# A nanobody against a Clostridiales DUF1934 protein

The starting design is a nanobody that lies across the strands and adjoining loops of a DUF1934 domain-containing protein from a Clostridiales bacterium, using all three CDRs and part of its framework.

Target sequence: MTKNVMISIRGFELGEPGEDITVEAKGDYHYVNGKHYIRYDETTDEPGKVTNNIIKISPNQIEIIKKGVANTTMIFDLDNVTIANYKVPYGQLLLEIDTYLMNIHISDELITVLLNYRLKSNNEVISSNQTEIKVNPDR

Starting nanobody: QVQLQESGGGLVQAGGSLRLSCAASGNTFGLIYMGWYRQAPGKEREFVAAILRNGRPYYADSVKGRFTISRDNAKNTVYLQMNSLKPEDTAVYYCASGFERYWGQGTQVTVSS

Predicted starting complex, target first:
Amino acid sequence: MTKNVMISIRGFELGEPGEDITVEAKGDYHYVNGKHYIRYDETTDEPGKVTNNIIKISPNQIEIIKKGVANTTMIFDLDNVTIANYKVPYGQLLLEIDTYLMNIHISDELITVLLNYRLKSNNEVISSNQTEIKVNPDR
Amino acid sequence: QVQLQESGGGLVQAGGSLRLSCAASGNTFGLIYMGWYRQAPGKEREFVAAILRNGRPYYADSVKGRFTISRDNAKNTVYLQMNSLKPEDTAVYYCASGFERYWGQGTQVTVSS
């Protein structure tokens, strides 16, 4: 994998009619201590406001760290229900992440991650989602 | 990307009602938390109401009991029913999603005394 990468993220809610959402960005790739780090920025509709994203790929876990307009850490783990914490105007919103499918493929020419997970709040399912992450060399 | 379009603003007398709509297209995660903000001239933008995809609502204290937020997930549309309107509710009302990543253009609400 090259230092500079192209990132494509597709997500949709399972069982709902609707279009897939694709996010495309340029970013950085690093391999450190057995973990793959992908960094990219997301712009917002507000000029000058940006969210920095770090995707950390471990053998058994995907972690997505957001800092900027949104500030949260999402952890996807087949063995554990994890909690994402969002600051919101009325306090904190805690979302449980219940990951039940995680496929990771890593090669020099392609990284793919496929996640199926449920988001829950106060023991209620909010949504069931699929997320696909693709990372390609930026030559 | 997510695009948001507000509608339903206008001029109304104090004590009256308006219903705002926000039609969205977008990212599944961007639609989990949708909300309304407002900005009066010369003031900072303030939170009004929010709703989770499962219908759980949250309100600013200043509008609680007067405003009702709802959503229709099949239409990707969020509604703000505004009752018992006061002159201090006069503002541009913005729809937001993606935990305030995406914003609509705004719709003017003017409440006359």

With each chain numbered sequentially, binder F29 and F99 meet a hydrophobic strand surface around target Y86, while binder Y33, Y37, F47 and Y58 gather around the target's P89–Y90 loop. Binder R53 forms a salt bridge with target E13, and binder R101 another with target E42. However plausible they look, the structures and binding effects here are computed, not measured.

## CDR2 and CDR3

The first mutant combines R53->N and Y102->W, and is expected to leave affinity about the same. Binder position 53 trades its salt bridge with target E13 for packing and a backbone hydrogen bond at target I126, which may compensate. At binder 102, either ring only grazes target D45. The starting design remains the parent sequence.

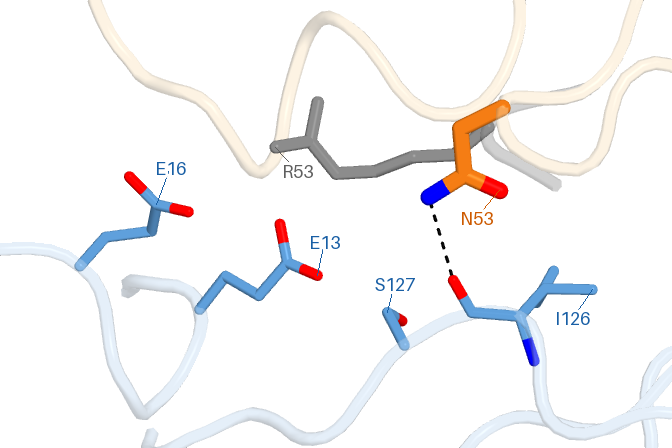
R53->N near target E13 and I126, with the old side chain gray, the new one orange and target residues blue. Throughout, dashed lines are the polar contacts of just the one model drawn; the text follows the consensus of the predictions, so the two can differ.

L52->I with F99->L makes neither a better nor a poorer predicted binder, and is not kept. Binder I52 loosens the contact with target L93. Binder L99 keeps target Y86 but exchanges target V88 and L93 for K66 and A70. The pose shifts, and new CDR1 contacts may offset the losses.

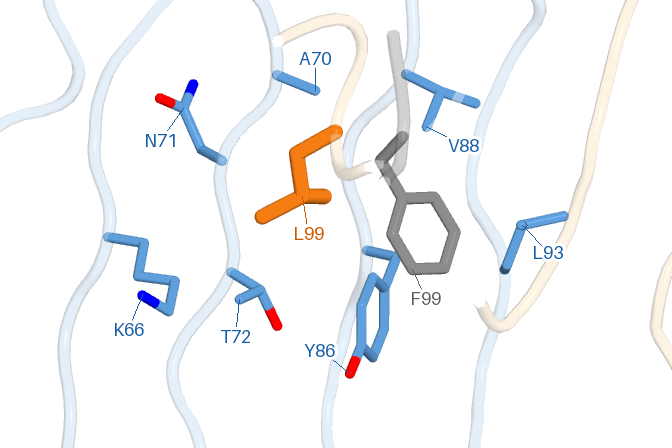
F99->L among target K66, A70, Y86, V88 and L93.

Pairing L52->I with R53->D is expected to reduce affinity sharply. The nanobody can no longer be placed reliably. Since L52->I was tolerated in the previous mutant, suspicion falls on the aspartate, which would put a negative charge beside target E13.

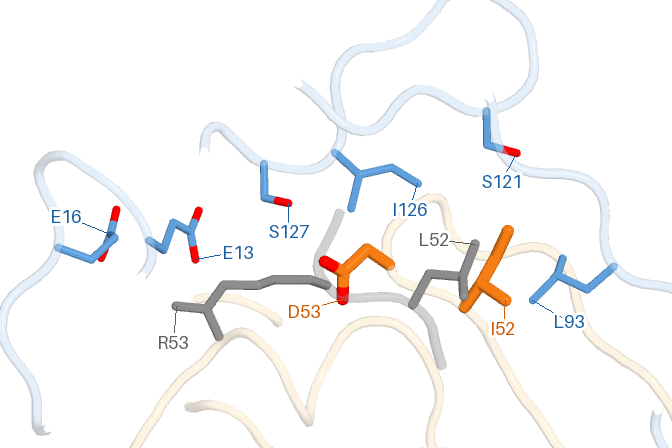
R53->D and L52->I near target E13, E16, L93 and I126.

E100->R with Y102->A gives a far poorer predicted binder, again without a trustworthy pose. Binder E100 only brushes target V69 and P89 in the parent sequence, as binder Y102 does target D45, so the contacts do not explain the loss.

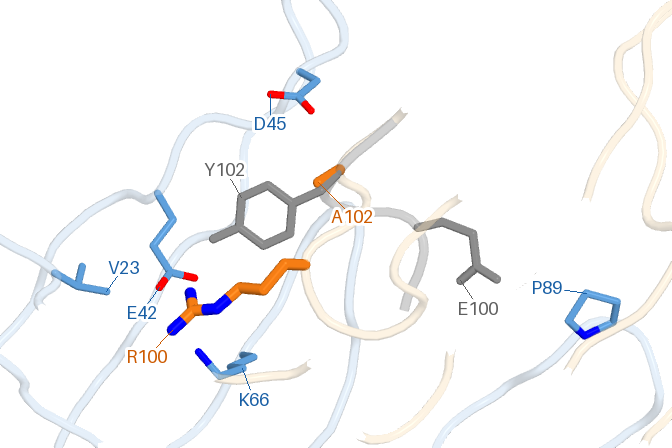
E100->R and Y102->A laid onto the parent's pose, near target E42, D45, K66 and P89.

With R53->M and F99->M, predicted affinity hardly moves, and the parent sequence stays. Binder M53 leaves target E13 to lie against target I126 and S127, and binder M99 retains only target Y86. The salt bridge seems dispensable when position 53 finds another partner.

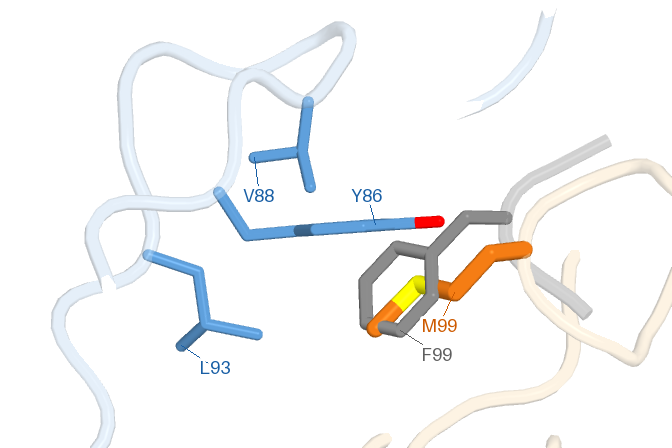
F99->M beside target Y86, V88 and L93.

## The target's P89–Y90 loop and Y86 surface

Changing Y33->S and Y58->R together is expected to hurt. Both binder tyrosines rest against target Y90, and neither replacement makes more than a glancing contact with the target. Binder F47 also loses target P89. Reduced packing around this loop is the likely cost.

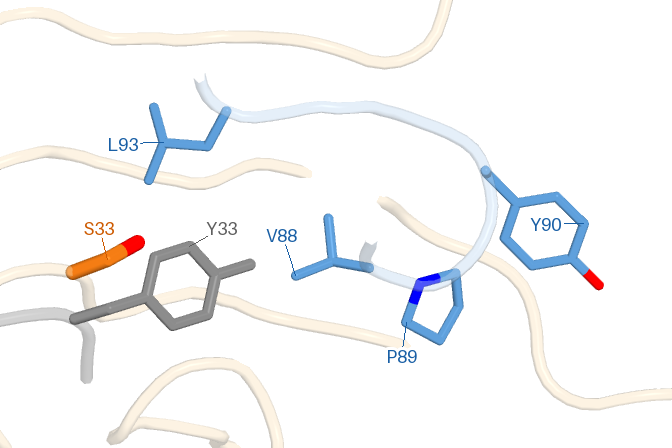
Y33->S facing target V88, P89, Y90 and L93.

A large drop in affinity is expected from F29->A with F99->G. No dependable pose emerges. The changes remove the rings that cover target M74, Y86, V88, L93 and L119, probably leaving too little hydrophobic surface buried, though their separate shares are unknown.

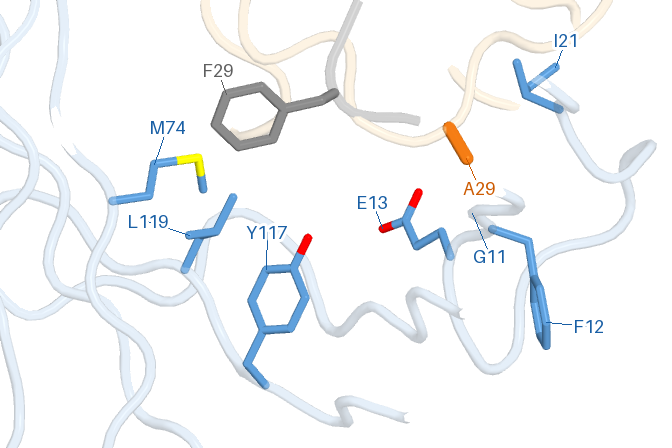
F29->A laid onto the parent's pose, with target F12, I21, M74 and L119.

The mutant carrying N27->L and F99->R is a poorer predicted binder. Binder position 27 contacts target I21 either way. Binder R99 still reaches target Y86, but gives up target V88 and L93 and brings its positive charge close to target K66, a plausible source of repulsion.

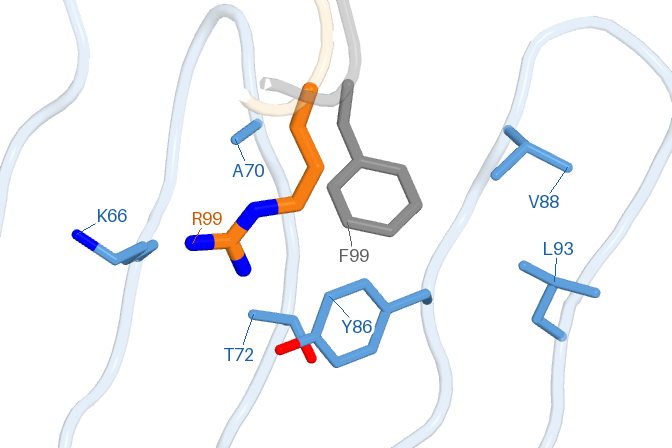
F99->R near target K66, Y86, V88 and L93.

## CDR1 and the target's G11–E13 strand

F29->I together with R56->N is expected to enhance affinity. Binder position 29 leaves target M74, Y86 and L119 for target G11, F12, E13, I21 and N129. Binder N27 gains a hydrogen bond to the backbone of target E19, and binder Q1 settles against target I21 and T22. Binder position 56 stays at the fringe of target S121 and N122. A reseated CDR1 may explain the gain, although neither change is tested alone. Both enter the parent sequence.

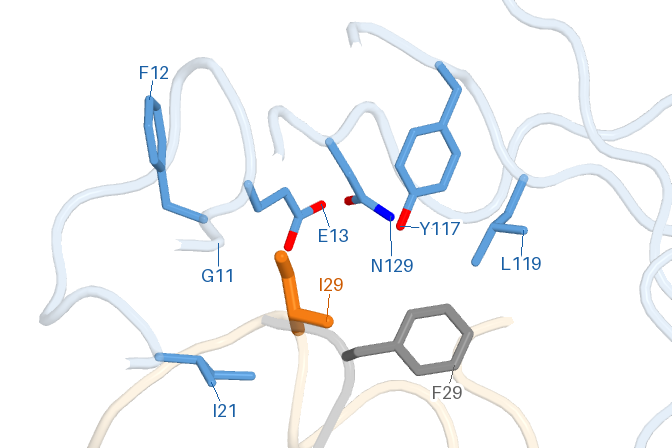
F29->I with target G11, F12, E13, I21, L119 and N129.

On this background, T28->I with I29->Y is expected to reduce affinity. Binder I28 touches target E13 but lacks the threonine's hydrogen bond to it. Binder Y29 hydrogen-bonds to target Y117 while leaving target G11 through E13, and binder Q1 loses its contacts. The new bond apparently cannot repay those losses.

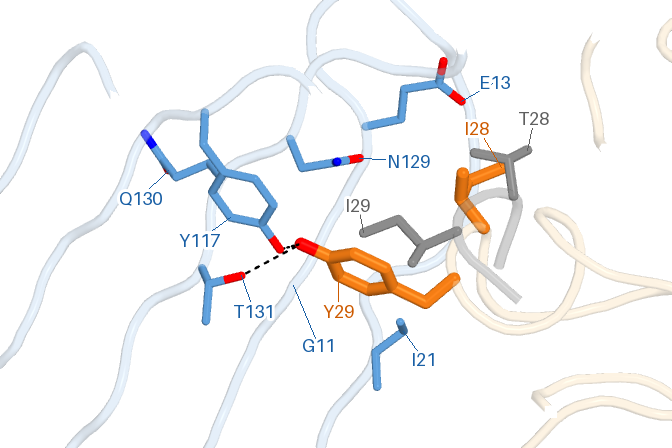
I29->Y and T28->I near target E13, I21, Y117 and N129.

I29->L with Y33->I yields a better predicted binder. Binder L29 holds target G11, F12, E13 and N129, though not I21. Binder I33 gives up the tyrosine's hydrogen bond to target Y90 and only skims Y90 and L93. Meanwhile, binder A50, L52 and N54 gain packing against target Y90, L95 and I126, respectively, so perhaps a smaller residue at 33 lets CDR2 settle closer. Both changes are carried forward.

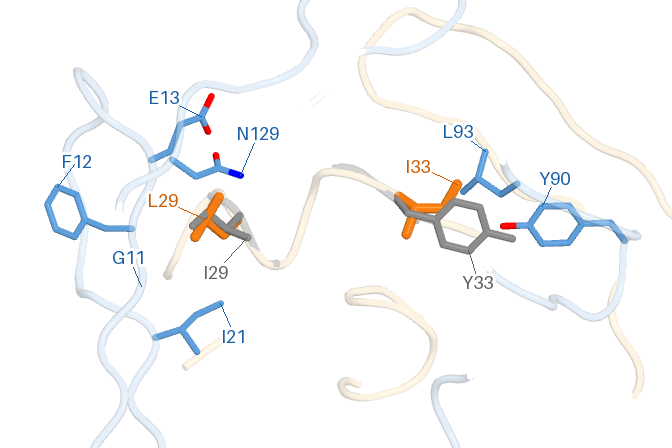
I29->L and Y33->I with target F12, E13, Y90, L93 and N129.

Next, N27->V with E100->S is expected to hurt binding. Binder V27 still lies along target E19, D20 and I21, but cannot make the asparagine's hydrogen bonds to the backbone of target G11 and E19. Those bonds are the likeliest loss, although binder S100, itself peripheral, sits beside an R101 that no longer packs against target E42.

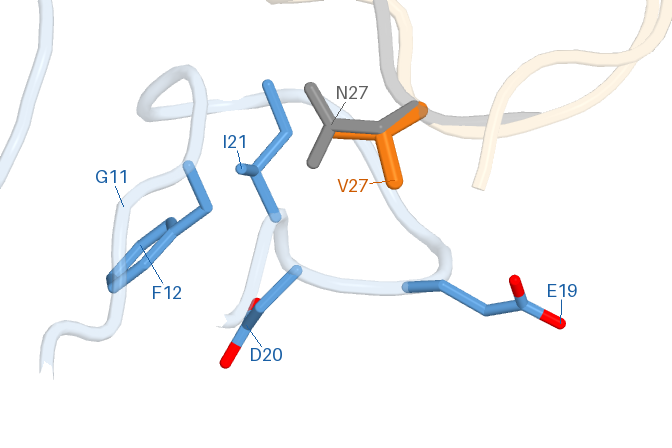
N27->V beside target G11, E19, D20 and I21.

## CDR2 and its neighbours

Combining A50->V and Y102->F is expected to reduce affinity greatly. Binder V50 keeps target Y90, and binder F102 moves from a light touch to real packing at target I21. However, binder Y37 loses target P89, and binder L52 loses target L95 and I126. The bulkier valine may wedge these surfaces apart, but its effect is not isolated.

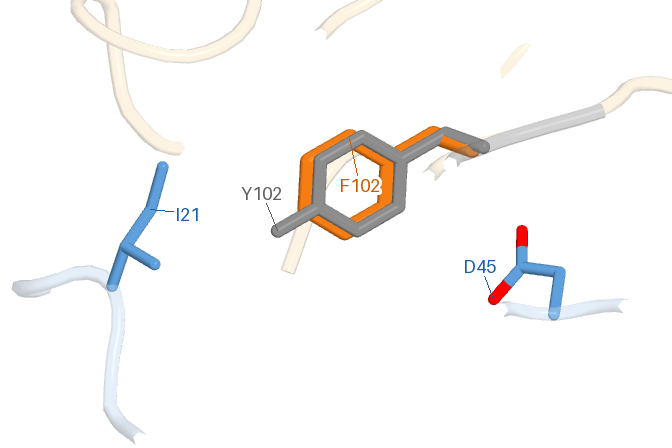
Y102->F near target I21 and D45.

L29->N with R53->D produces a much poorer predicted binder, for which no convincing placement is found. Asparagine makes the side chain facing target F12 polar, while aspartate replaces a salt bridge to target E13 with probable repulsion. Either could be costly.

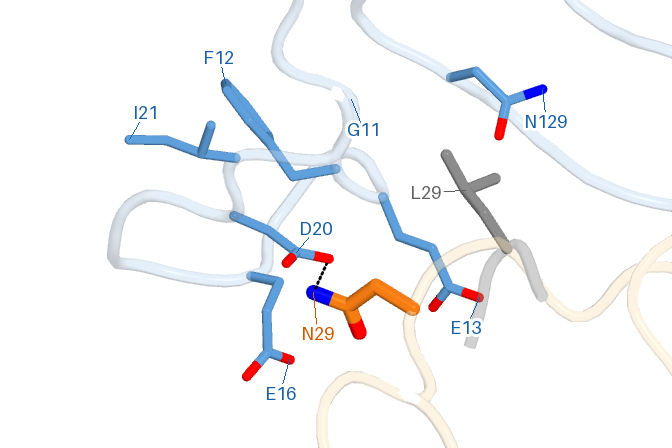
L29->N among target G11, F12, E13 and N129.

L52->F and N54->D together are expected to hurt badly. Binder F52 moves from target L95 and I126 to target V88, Q92 and L93, and binder D54 loses target I126. The pose shifts, and binder N27 and L29 both lose their hold on target G11. The larger ring, the added charge or both may be displacing the nanobody.

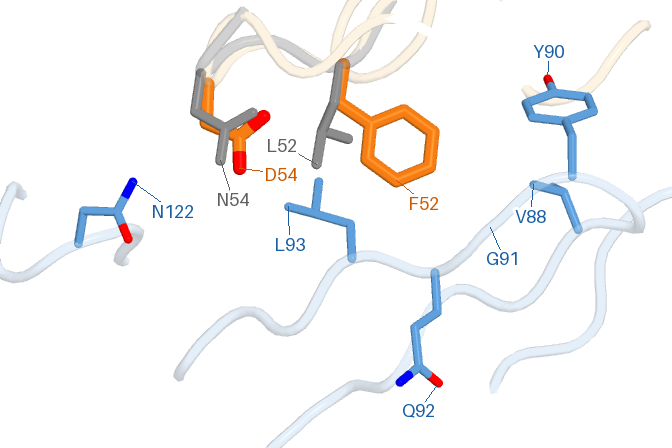
L52->F and N54->D near target V88, Q92 and L93, with the old binder laid onto the new pose.

Restoring two starting residues, I33->Y and N56->R, is expected to cut affinity steeply. Binder Y33 packs against target V88 and L93, but binder I32, A50 and L52 lose target S127, Y90 and L95, respectively. Binder position 56 remains marginal. This fits the idea that the tyrosine holds CDR2 away, without excluding a role for the arginine.

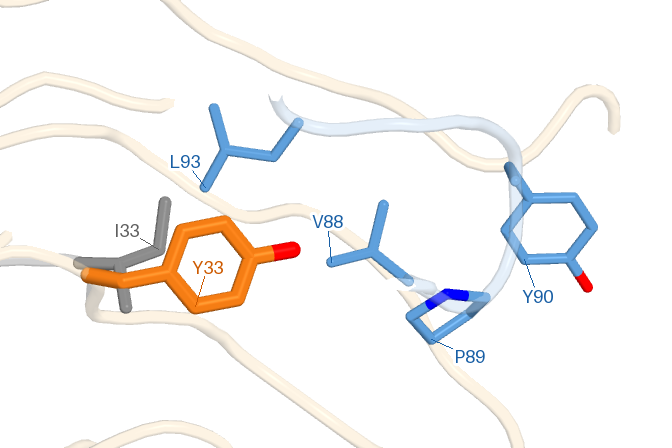
I33->Y facing target V88, P89, Y90 and L93.

## The whole interface

The best design carries F29->L, Y33->I and R56->N, and is a far better predicted binder than the start, with a confidently modelled interface.

Final nanobody: QVQLQESGGGLVQAGGSLRLSCAASGNTLGLIIMGWYRQAPGKEREFVAAILRNGNPYYADSVKGRFTISRDNAKNTVYLQMNSLKPEDTAVYYCASGFERYWGQGTQVTVSS

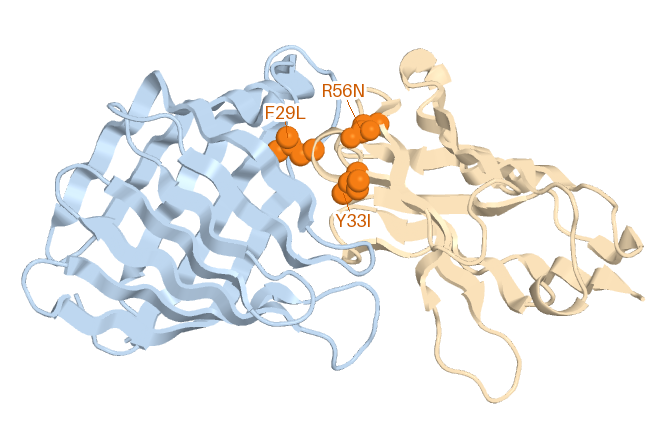
The final complex, with the target pale blue, the binder pale orange and side chains that differ from the start as orange spheres.

In CDR1, the predictions favor leucine or isoleucine at binder 29 against the target's G11–E13 strand, with binder N27 and T28 supplying hydrogen bonds. Around target P89 and Y90, they favor binder aromatics at 37, 47 and 58, a small alanine at 50 and, alongside L29 and N56, isoleucine over tyrosine at 33.

Binder L52 and N54 cover target I126, and binder 99 suits a sizeable hydrophobic side chain against target Y86. The target's acidic residues are met by binder arginines: R53 at target E13, where neutral replacements were tolerated in the starting design, R101 at target E42 and R45 at target E46.

Because every mutant pairs two changes, the warnings are inferences. The predictions argue against aspartate at binder 53 or 54, positive charge at 99, extra bulk at 50 or 52, and stripping the side chains from 29 and 99. They also favor leaving binder E100 and Y102 in place, light as their contacts are.